Side-chain edits in an antibody Fv against a glucoamylase CBM20 domain

The site on the CBM20 domain of Arthroderma benhamiae glucoamylase ARB_02327-1 poses a mixed chemical problem. Its loops and strands place acidic and basic groups beside aliphatic and aromatic ones, so a binder must cover nonpolar surface while satisfying the polar groups it removes from water.

Target sequence: TALPTKNNVRFRLLATTQVGEDVFLVGSIPELGSWDVKKAVPLNADIYADNCHQWYVDIELPTAVAFEYKFIRKRGGEVVWEQDPNRKYTVPQTCGVSGAIKRDTWR

Starting Fv: VH: QVQLVQSGAEVKKPGASVKVSCKASGYSNKDYLLNWMRQAPGQGLEWMGWIIPENGNTKYADKFQGRVTFTLDTSISTAYMELSRLRSDDTAVYYCARGGHTLRSPFYYWGQGTLVTVSS VL: DVVMTQSPLSLPVTLGQPASISCRSSQSLVSDFGVNYLHWYLQKPGQSPQLLIYKVSKRFSGVPDRFSGSGSGTDFTLKISRVEAEDVGVYYCMQNTHLPFTFGQGTKLEIK

This is the structural model for those sequences.
């Protein structure tokens, strides 16, 4: 049986933000906008709480492909990039196992 | 569990003011927007504005600018909406609702509503 | 202001049958980053509104999977696969892509 070519990934980011800010994920592969801010993937803050400043997004990505990414913040039209260097990830390709979590903290 | 409990019904004369309270219970209310809406009898919903409990910043819908004020008493986890120079078409149920951490979150939790009746 | 137009305004449905409610906006609800901020609420008789679906298609906690949402840009749909007695009430769409935030006029769902 062929190994899966795609897998669901939850990107979980711990970031302290002000009410009204938005957080996005942008990266080197097309699914993450090919570094184009206009195509960045928005994160959800619907479980953001005082005891866990969590942002997340679930997205299906190709397996076994190394890529780079960063988080960005937006407030009032201003875009703030995460500092260098870019984050790196390769989505696991595992038989019989679906789903992966990439845990990050804003630097 | 998040609960928003509003003050009781009020009857006012034209020209008066009304102040509706909205008390939050449960875990922290500082990291979320608080929105105010109203609903005239038999009518739909109308957004009046928000207050950001974290810093007290407000946004008022243009229709209400100059007549409405949102305030906070963080010591008792209570927000207030005051509407002045009342007229009969201000008769409505007024709701507070908690949004999320972002400005474009839906309204996750709503108060039970406060009927304000304006009649001569 | 963005005008949100719902149809139908009155929706009598037989129990167990599907229902569909349309919501159209006068301006695109797509934000700078491609997200449509279109949400659905149900106001059951005598109650305050409650969230059903947010950002077009995401079900809020505790909402049955018979509710689904779809659409983009200016055209959005809420579907109920099998209507139950507890689904009676007025359904509102709301946009908060643009200020001021605006609601549709409501769709009253009734069991016939």

All structures and binding effects described here are computed, not measured. Numbering runs sequentially along each chain rather than following an antibody convention. Each variant is compared with its parent, the best design up to that point.

(1) Heavy-chain Y27R/Y32W is combined with light-chain K58Q. In the parent, heavy-chain Tyr32 hydrogen-bonds to the backbone of target Tyr48, heavy-chain Tyr27 has no stable contact, and light-chain Lys58 grazes target Asn44. The variant is predicted to be a poorer binder and is dropped. It cannot be placed reliably on the target, so contacts offer no explanation.

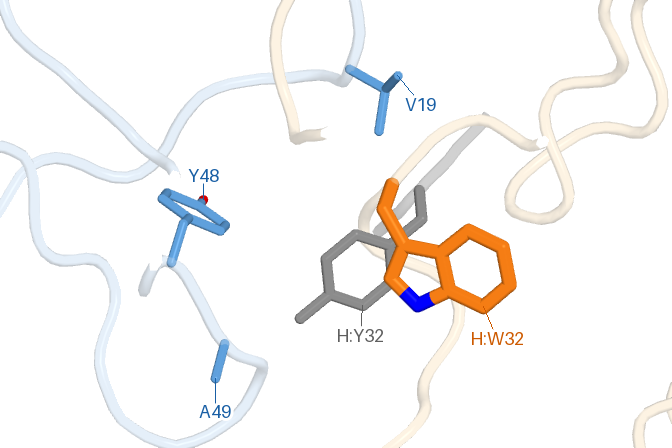
Heavy-chain Y32W, with the old side chain gray, the new one orange, and target Val19, Tyr48 and Ala49 blue. In every panel, a dashed line is a polar contact in that particular model; the text follows the consensus of the predictions, so the two can differ.

(2) Heavy-chain S28R/E54H/Y108R replaces a serine hydrogen-bonded to target Asp50, a glutamate bonded to the backbone of target Val19, and a tyrosine resting against target Asp46. The prediction is essentially unchanged binding, and the parent stays. Heavy-chain Arg108 forms a salt bridge with target Asp46, but the serine and glutamate bonds disappear, as do light-chain hydrogen bonds to target Asn44 and Asp46. Gains and losses may cancel.

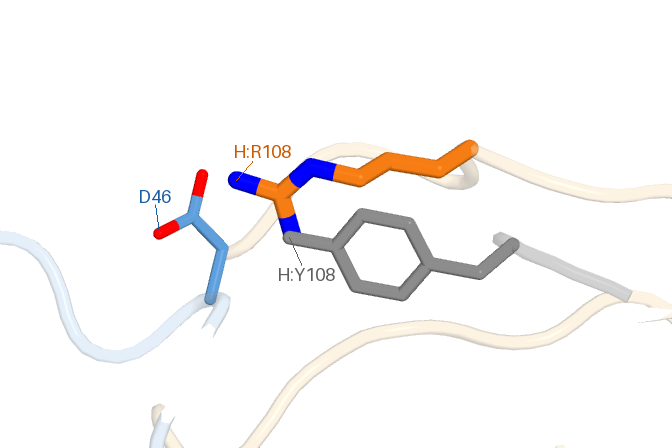
Heavy-chain Y108R with target Asp46.

(3) Heavy-chain L103F/R104H alters CDR-H3, where the leucine lies against target Gly20 and the arginine has no lasting partner. In the model the pair seems favorable to binding, and it is carried forward. Heavy-chain Phe103 still covers target Gly20, while heavy-chain His104 brushes target Asp22. A flat ring may suit the exposed backbone of a glycine, although neither edit is tested alone.

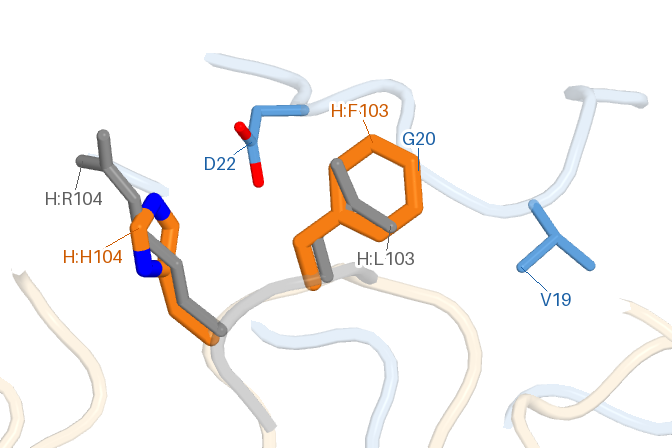
Heavy-chain L103F/R104H with target Val19, Gly20 and Asp22.

(4) Heavy-chain D31S/E54K replaces an aspartate that contacts target Tyr48 and lies near the like-charged target Asp50, and a glutamate now without a steady partner. The edits make the Fv bind better in the prediction and are kept. Heavy-chain Ser31 hydrogen-bonds to target Asp50 through side chain and backbone, and heavy-chain Lys54 forms a salt bridge with it. Heavy-chain Asn29 and Lys30 gain bonds to the same loop, while heavy-chain Tyr32 loses its own. Relief of charge repulsion probably helps CDR-H1 settle around the carboxylate.

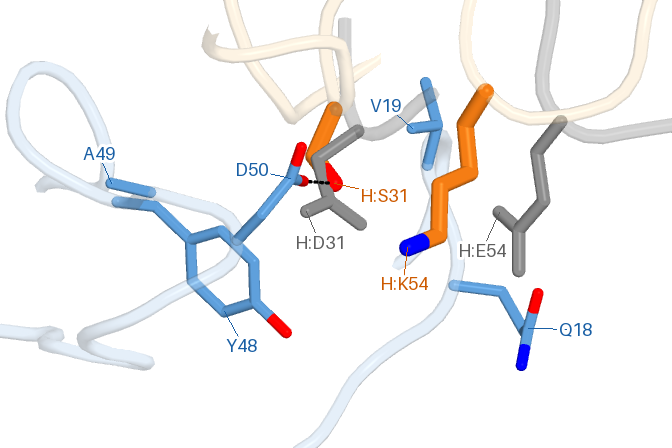
Heavy-chain D31S/E54K with target Val19, Tyr48 and Asp50.

(5) Heavy-chain Y108H and light-chain V35K change residues that lean on target Asp46 and Pro42, respectively. Computed binding is on par with the parent, which is retained. Light-chain Lys35 keeps the proline contact and bonds to the backbone of target Ala40. Heavy-chain His108 disengages, however, and hydrogen bonds to target Asn44 and the Thr17 backbone lapse, plausibly offsetting the gain.

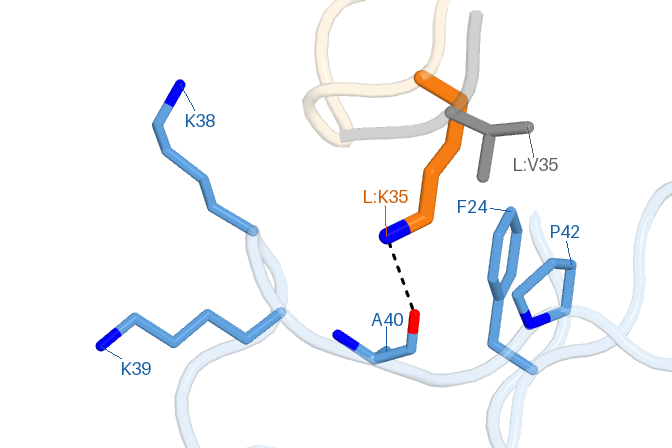
Light-chain V35K with target Phe24, Ala40 and Pro42.

(6) Heavy-chain K30T accompanies light-chain F101W. The lysine bonds to target Asp50 only through its backbone, and the phenylalanine makes no regular contact. The prediction is slightly enhanced binding, and both edits pass into the parent. Heavy-chain Thr30 adds a side-chain hydrogen bond to target Asp50, which loses its salt bridge with heavy-chain Lys54. Since light-chain Trp101 remains unengaged, the new hydroxyl is the more evident explanation, though an unproven one.

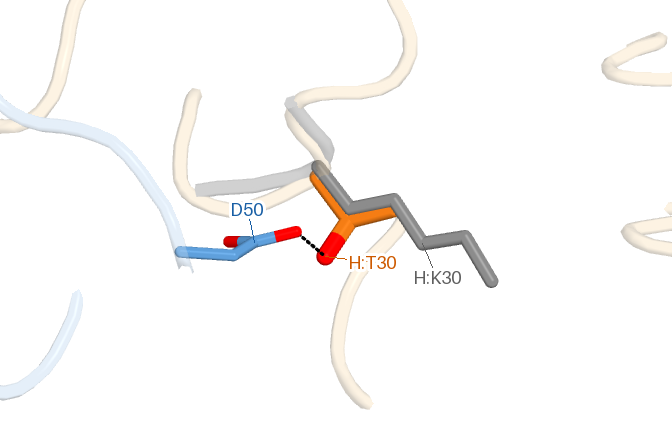
Heavy-chain K30T with target Asp50.

(7) Heavy-chain P53V and light-chain L99R replace residues with no persistent target contact. They seem inconsequential for modelled binding and are not adopted. Neither new side chain engages the target. Heavy-chain Lys54 regains its salt bridge while heavy-chain His101 loses contacts with target Thr17 and Gln18, perhaps an even trade.

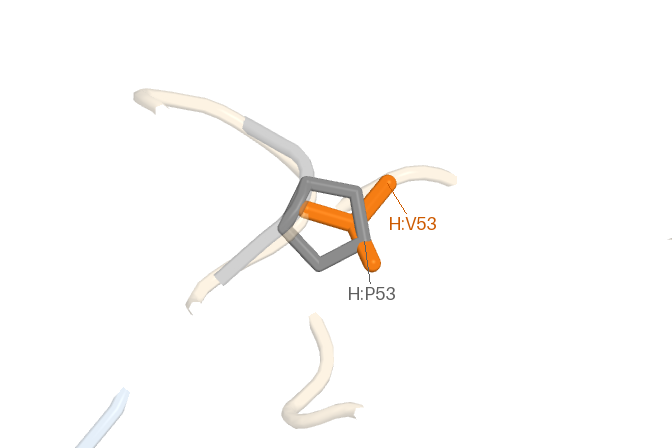
Heavy-chain P53V, with no target residue near enough to draw.

(8) Heavy-chain Y108K is paired with light-chain L99R. The tyrosine now only skims target Asp46, and the leucine has no target partner. Together the edits make predicted binding slightly better, and both are kept. Heavy-chain Lys108 forms a salt bridge with target Asp46, while light-chain Arg99 stays free. Charge pairing is the likely benefit, here without the lost hydrogen bonds that accompany the arginine bridge in variant 2.

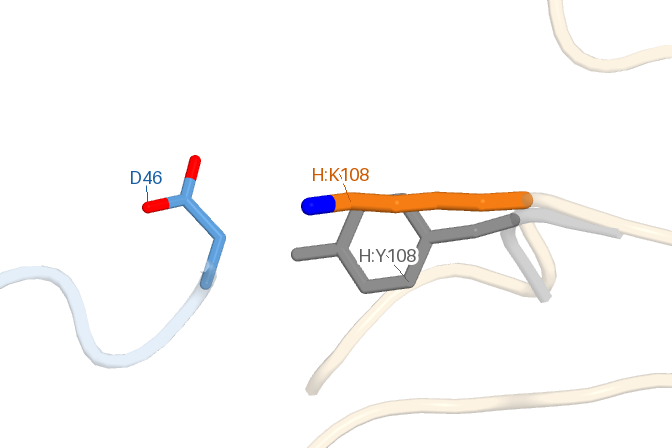
Heavy-chain Y108K with target Asp46.

(9) Heavy-chain N29Y/L33A replaces an asparagine that touches target Ala49 and bonds to the backbone of target Tyr48 and Asp50, and a leucine resting on target Val19. The variant is expected to bind more poorly and is set aside. Heavy-chain Tyr29 finds no stable contact, heavy-chain Ala33 scarcely reaches the valine, and the backbone bonds from heavy-chain Thr30 and Ser31 to target Asp50 vanish. Either a disturbed polar network or reduced hydrophobic cover could be responsible.

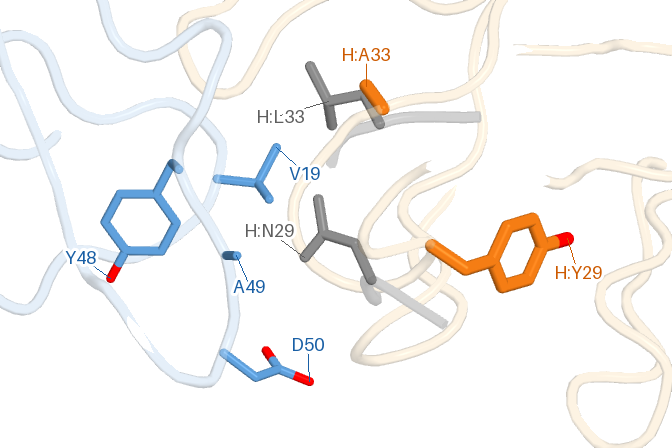
Heavy-chain N29Y/L33A with target Val19, Tyr48, Ala49 and Asp50.

(10) Heavy-chain N29F/K108Y and light-chain L29V change the same asparagine, the lysine paired with target Asp46, and a noncontacting leucine. The prediction is greatly reduced binding, so the parent stands. Heavy-chain Phe29 is disengaged, heavy-chain Tyr108 only grazes target Asp46, and heavy-chain Thr30 and Ser31 again lose their backbone bonds to target Asp50. Other CDR-H1 hydrogen bonds form but apparently cannot compensate for disruption at both aspartates.

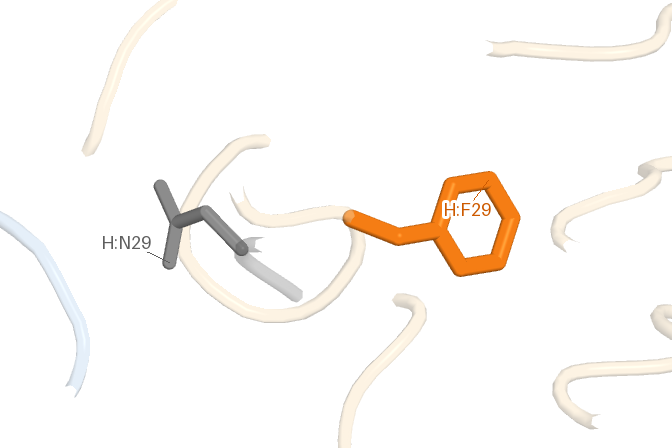
Heavy-chain N29F, with the parent overlaid on the new pose and no target residue near enough to draw.

(11) Heavy-chain T30K/K108Y restores the starting residues in place of the threonine bonded to target Asp50 and the lysine paired with target Asp46. This seems unfavorable to computed binding and is not kept. The hydroxyl bond and that salt bridge are lost, along with the backbone bond from heavy-chain Ser31, although heavy-chain Lys54 again pairs with target Asp50. The result supports the readings of variants 6 and 8 without separating the positions.

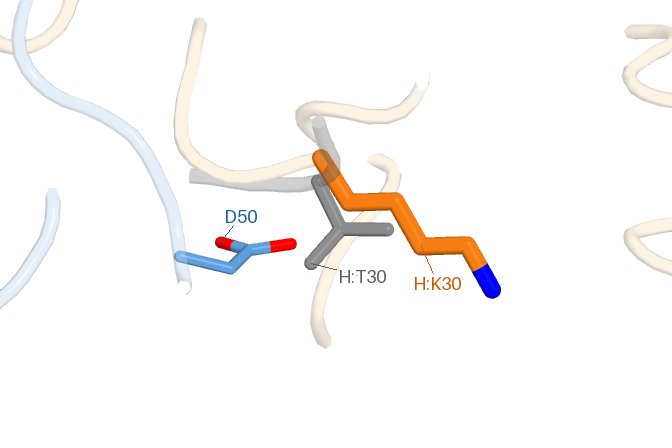
Heavy-chain T30K with target Asp50.

(12) Heavy-chain N29S/S31Y changes the asparagine bonded to the backbone of target Tyr48 and Asp50, and the serine that contacts both residues. The edits make the Fv bind worse in the model, and the parent remains. Heavy-chain Ser29 keeps only the bond to target Tyr48. Heavy-chain Tyr31 spreads across the loop and still bonds to target Asp50, but its backbone bond is gone and heavy-chain Thr30 loses its bonds there too. Broader packing seems a poor substitute for closely fitted hydrogen bonds.

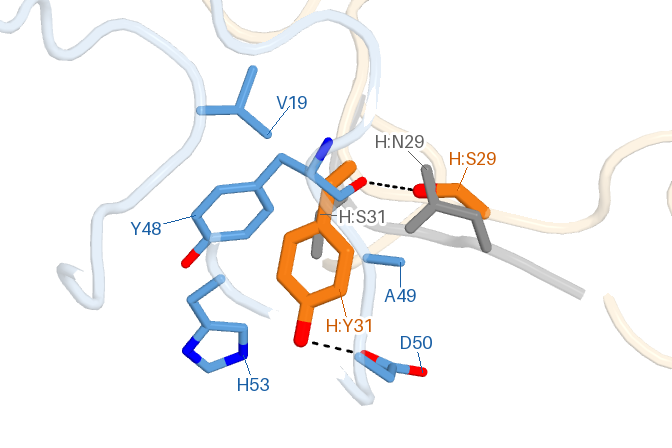
Heavy-chain N29S/S31Y with target Tyr48, Ala49 and Asp50.

(13) Heavy-chain S28T/N55D is combined with light-chain L29V. The serine lightly touches target Asp50, and the other residues have no steady contact. The variant is predicted to be a better binder and becomes the parent. The edited residues gain no contacts, but heavy-chain Thr102 now meets target Glu21 and hydrogen-bonds to target Asp22, and heavy-chain Phe103 reaches target Arg75. An indirect adjustment of CDR-H3 is possible, though the contacts do not reveal its cause.

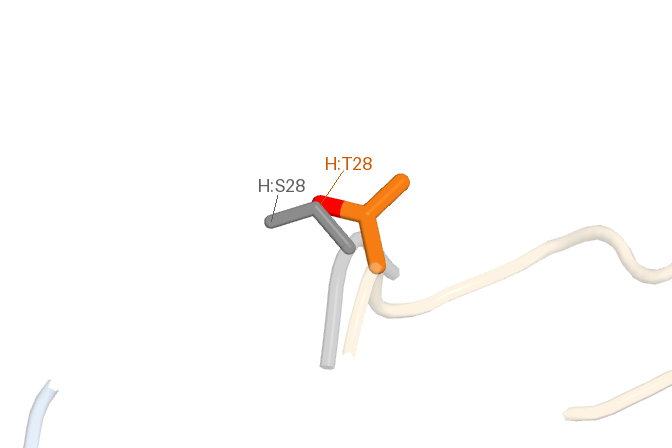
Heavy-chain S28T, with no target residue near enough to draw.

(14) Heavy-chain I52L/H101N replaces an isoleucine lying against target Val19 and a histidine that hydrogen-bonds to target Thr17, Gln18 and Gly20 while nestling among target Val19, Ala45, Tyr48 and Trp55. The prediction is sharply reduced binding, and the edits are discarded. No dependable bound structure emerges. Asparagine probably cannot reproduce the ring's combination of packing and hydrogen bonding, but the leucine may also contribute.

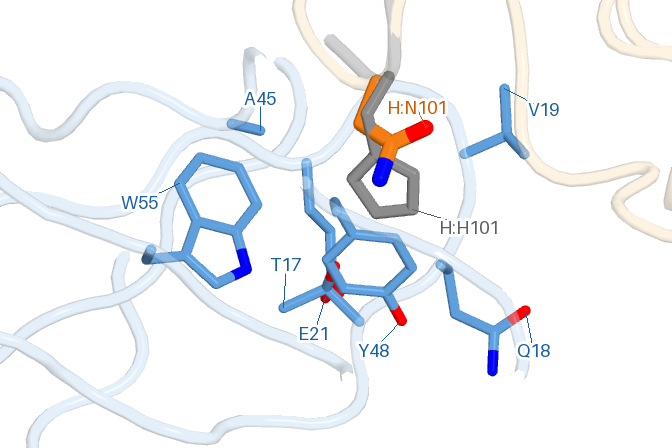
Heavy-chain H101N with target Thr17, Gln18, Val19, Tyr48 and Trp55.

(15) Heavy-chain L33F/F103L accompanies light-chain H98Y. The parent's leucine contacts target Val19, its phenylalanine covers target Gly20 and Arg75, and its histidine is unengaged. The combination seems unfavorable to predicted binding and is not adopted. Heavy-chain Phe33 touches target Val19 and Gly20, and light-chain Tyr98 stays free. Heavy-chain Leu103 misses target Arg75, and heavy-chain Thr102 releases target Glu21 and Asp22. A loosened CDR-H3 is the likely cause, consistent with variant 3.

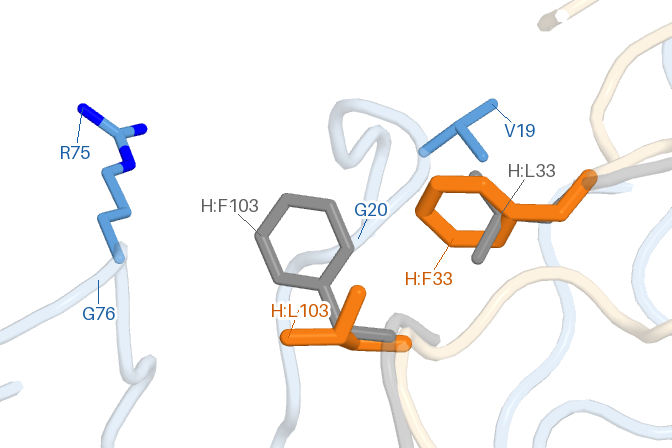
Heavy-chain L33F/F103L with target Val19, Gly20 and Arg75.

The best design overall is variant 13, predicted to bind far better than the start through a confidently modelled interface. It carries heavy-chain S28T/K30T/D31S/E54K/N55D/L103F/R104H/Y108K and light-chain L29V/L99R/F101W.

Final Fv: VH: QVQLVQSGAEVKKPGASVKVSCKASGYTNTSYLLNWMRQAPGQGLEWMGWIIPKDGNTKYADKFQGRVTFTLDTSISTAYMELSRLRSDDTAVYYCARGGHTFHSPFKYWGQGTLVTVSS VL: DVVMTQSPLSLPVTLGQPASISCRSSQSVVSDFGVNYLHWYLQKPGQSPQLLIYKVSKRFSGVPDRFSGSGSGTDFTLKISRVEAEDVGVYYCMQNTHRPWTFGQGTKLEIK

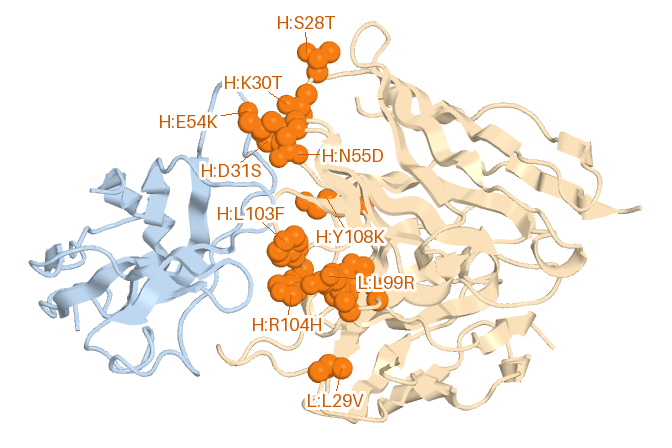
The final complex, with the target pale blue, the binder pale orange, and side chains that differ from the start as orange spheres.

The predictions favor compact hydrogen-bonding side chains facing target Tyr48 to Asp50, supplied by heavy-chain Asn29, Thr30 and Ser31. In heavy-chain CDR-H3, they favor His101 against target Val19, Tyr48 and Trp55, a hydroxyl at heavy-chain position 102 for target Asp22, an aromatic ring at heavy-chain position 103 over target Gly20 and, more modestly, heavy-chain Lys108 opposite target Asp46. Aliphatic heavy-chain Leu33 and Ile52 cover target Val19. Light-chain Val35 rests on target Pro42, light-chain Asp32 pairs with target Lys74, and light-chain Phe33 covers the hydrophobic patch around target Phe24, although the latter two binder positions are never varied.

The predictions disfavor an acid at heavy-chain position 31, aromatic bulk at heavy-chain positions 29 and 31, and trading heavy-chain His101 for asparagine. Variants that shrink or enlarge heavy-chain Leu33 also fare worse. Because every variant combines edits, these preferences are inferences, and a new contact appears most useful when the surrounding hydrogen bonds survive.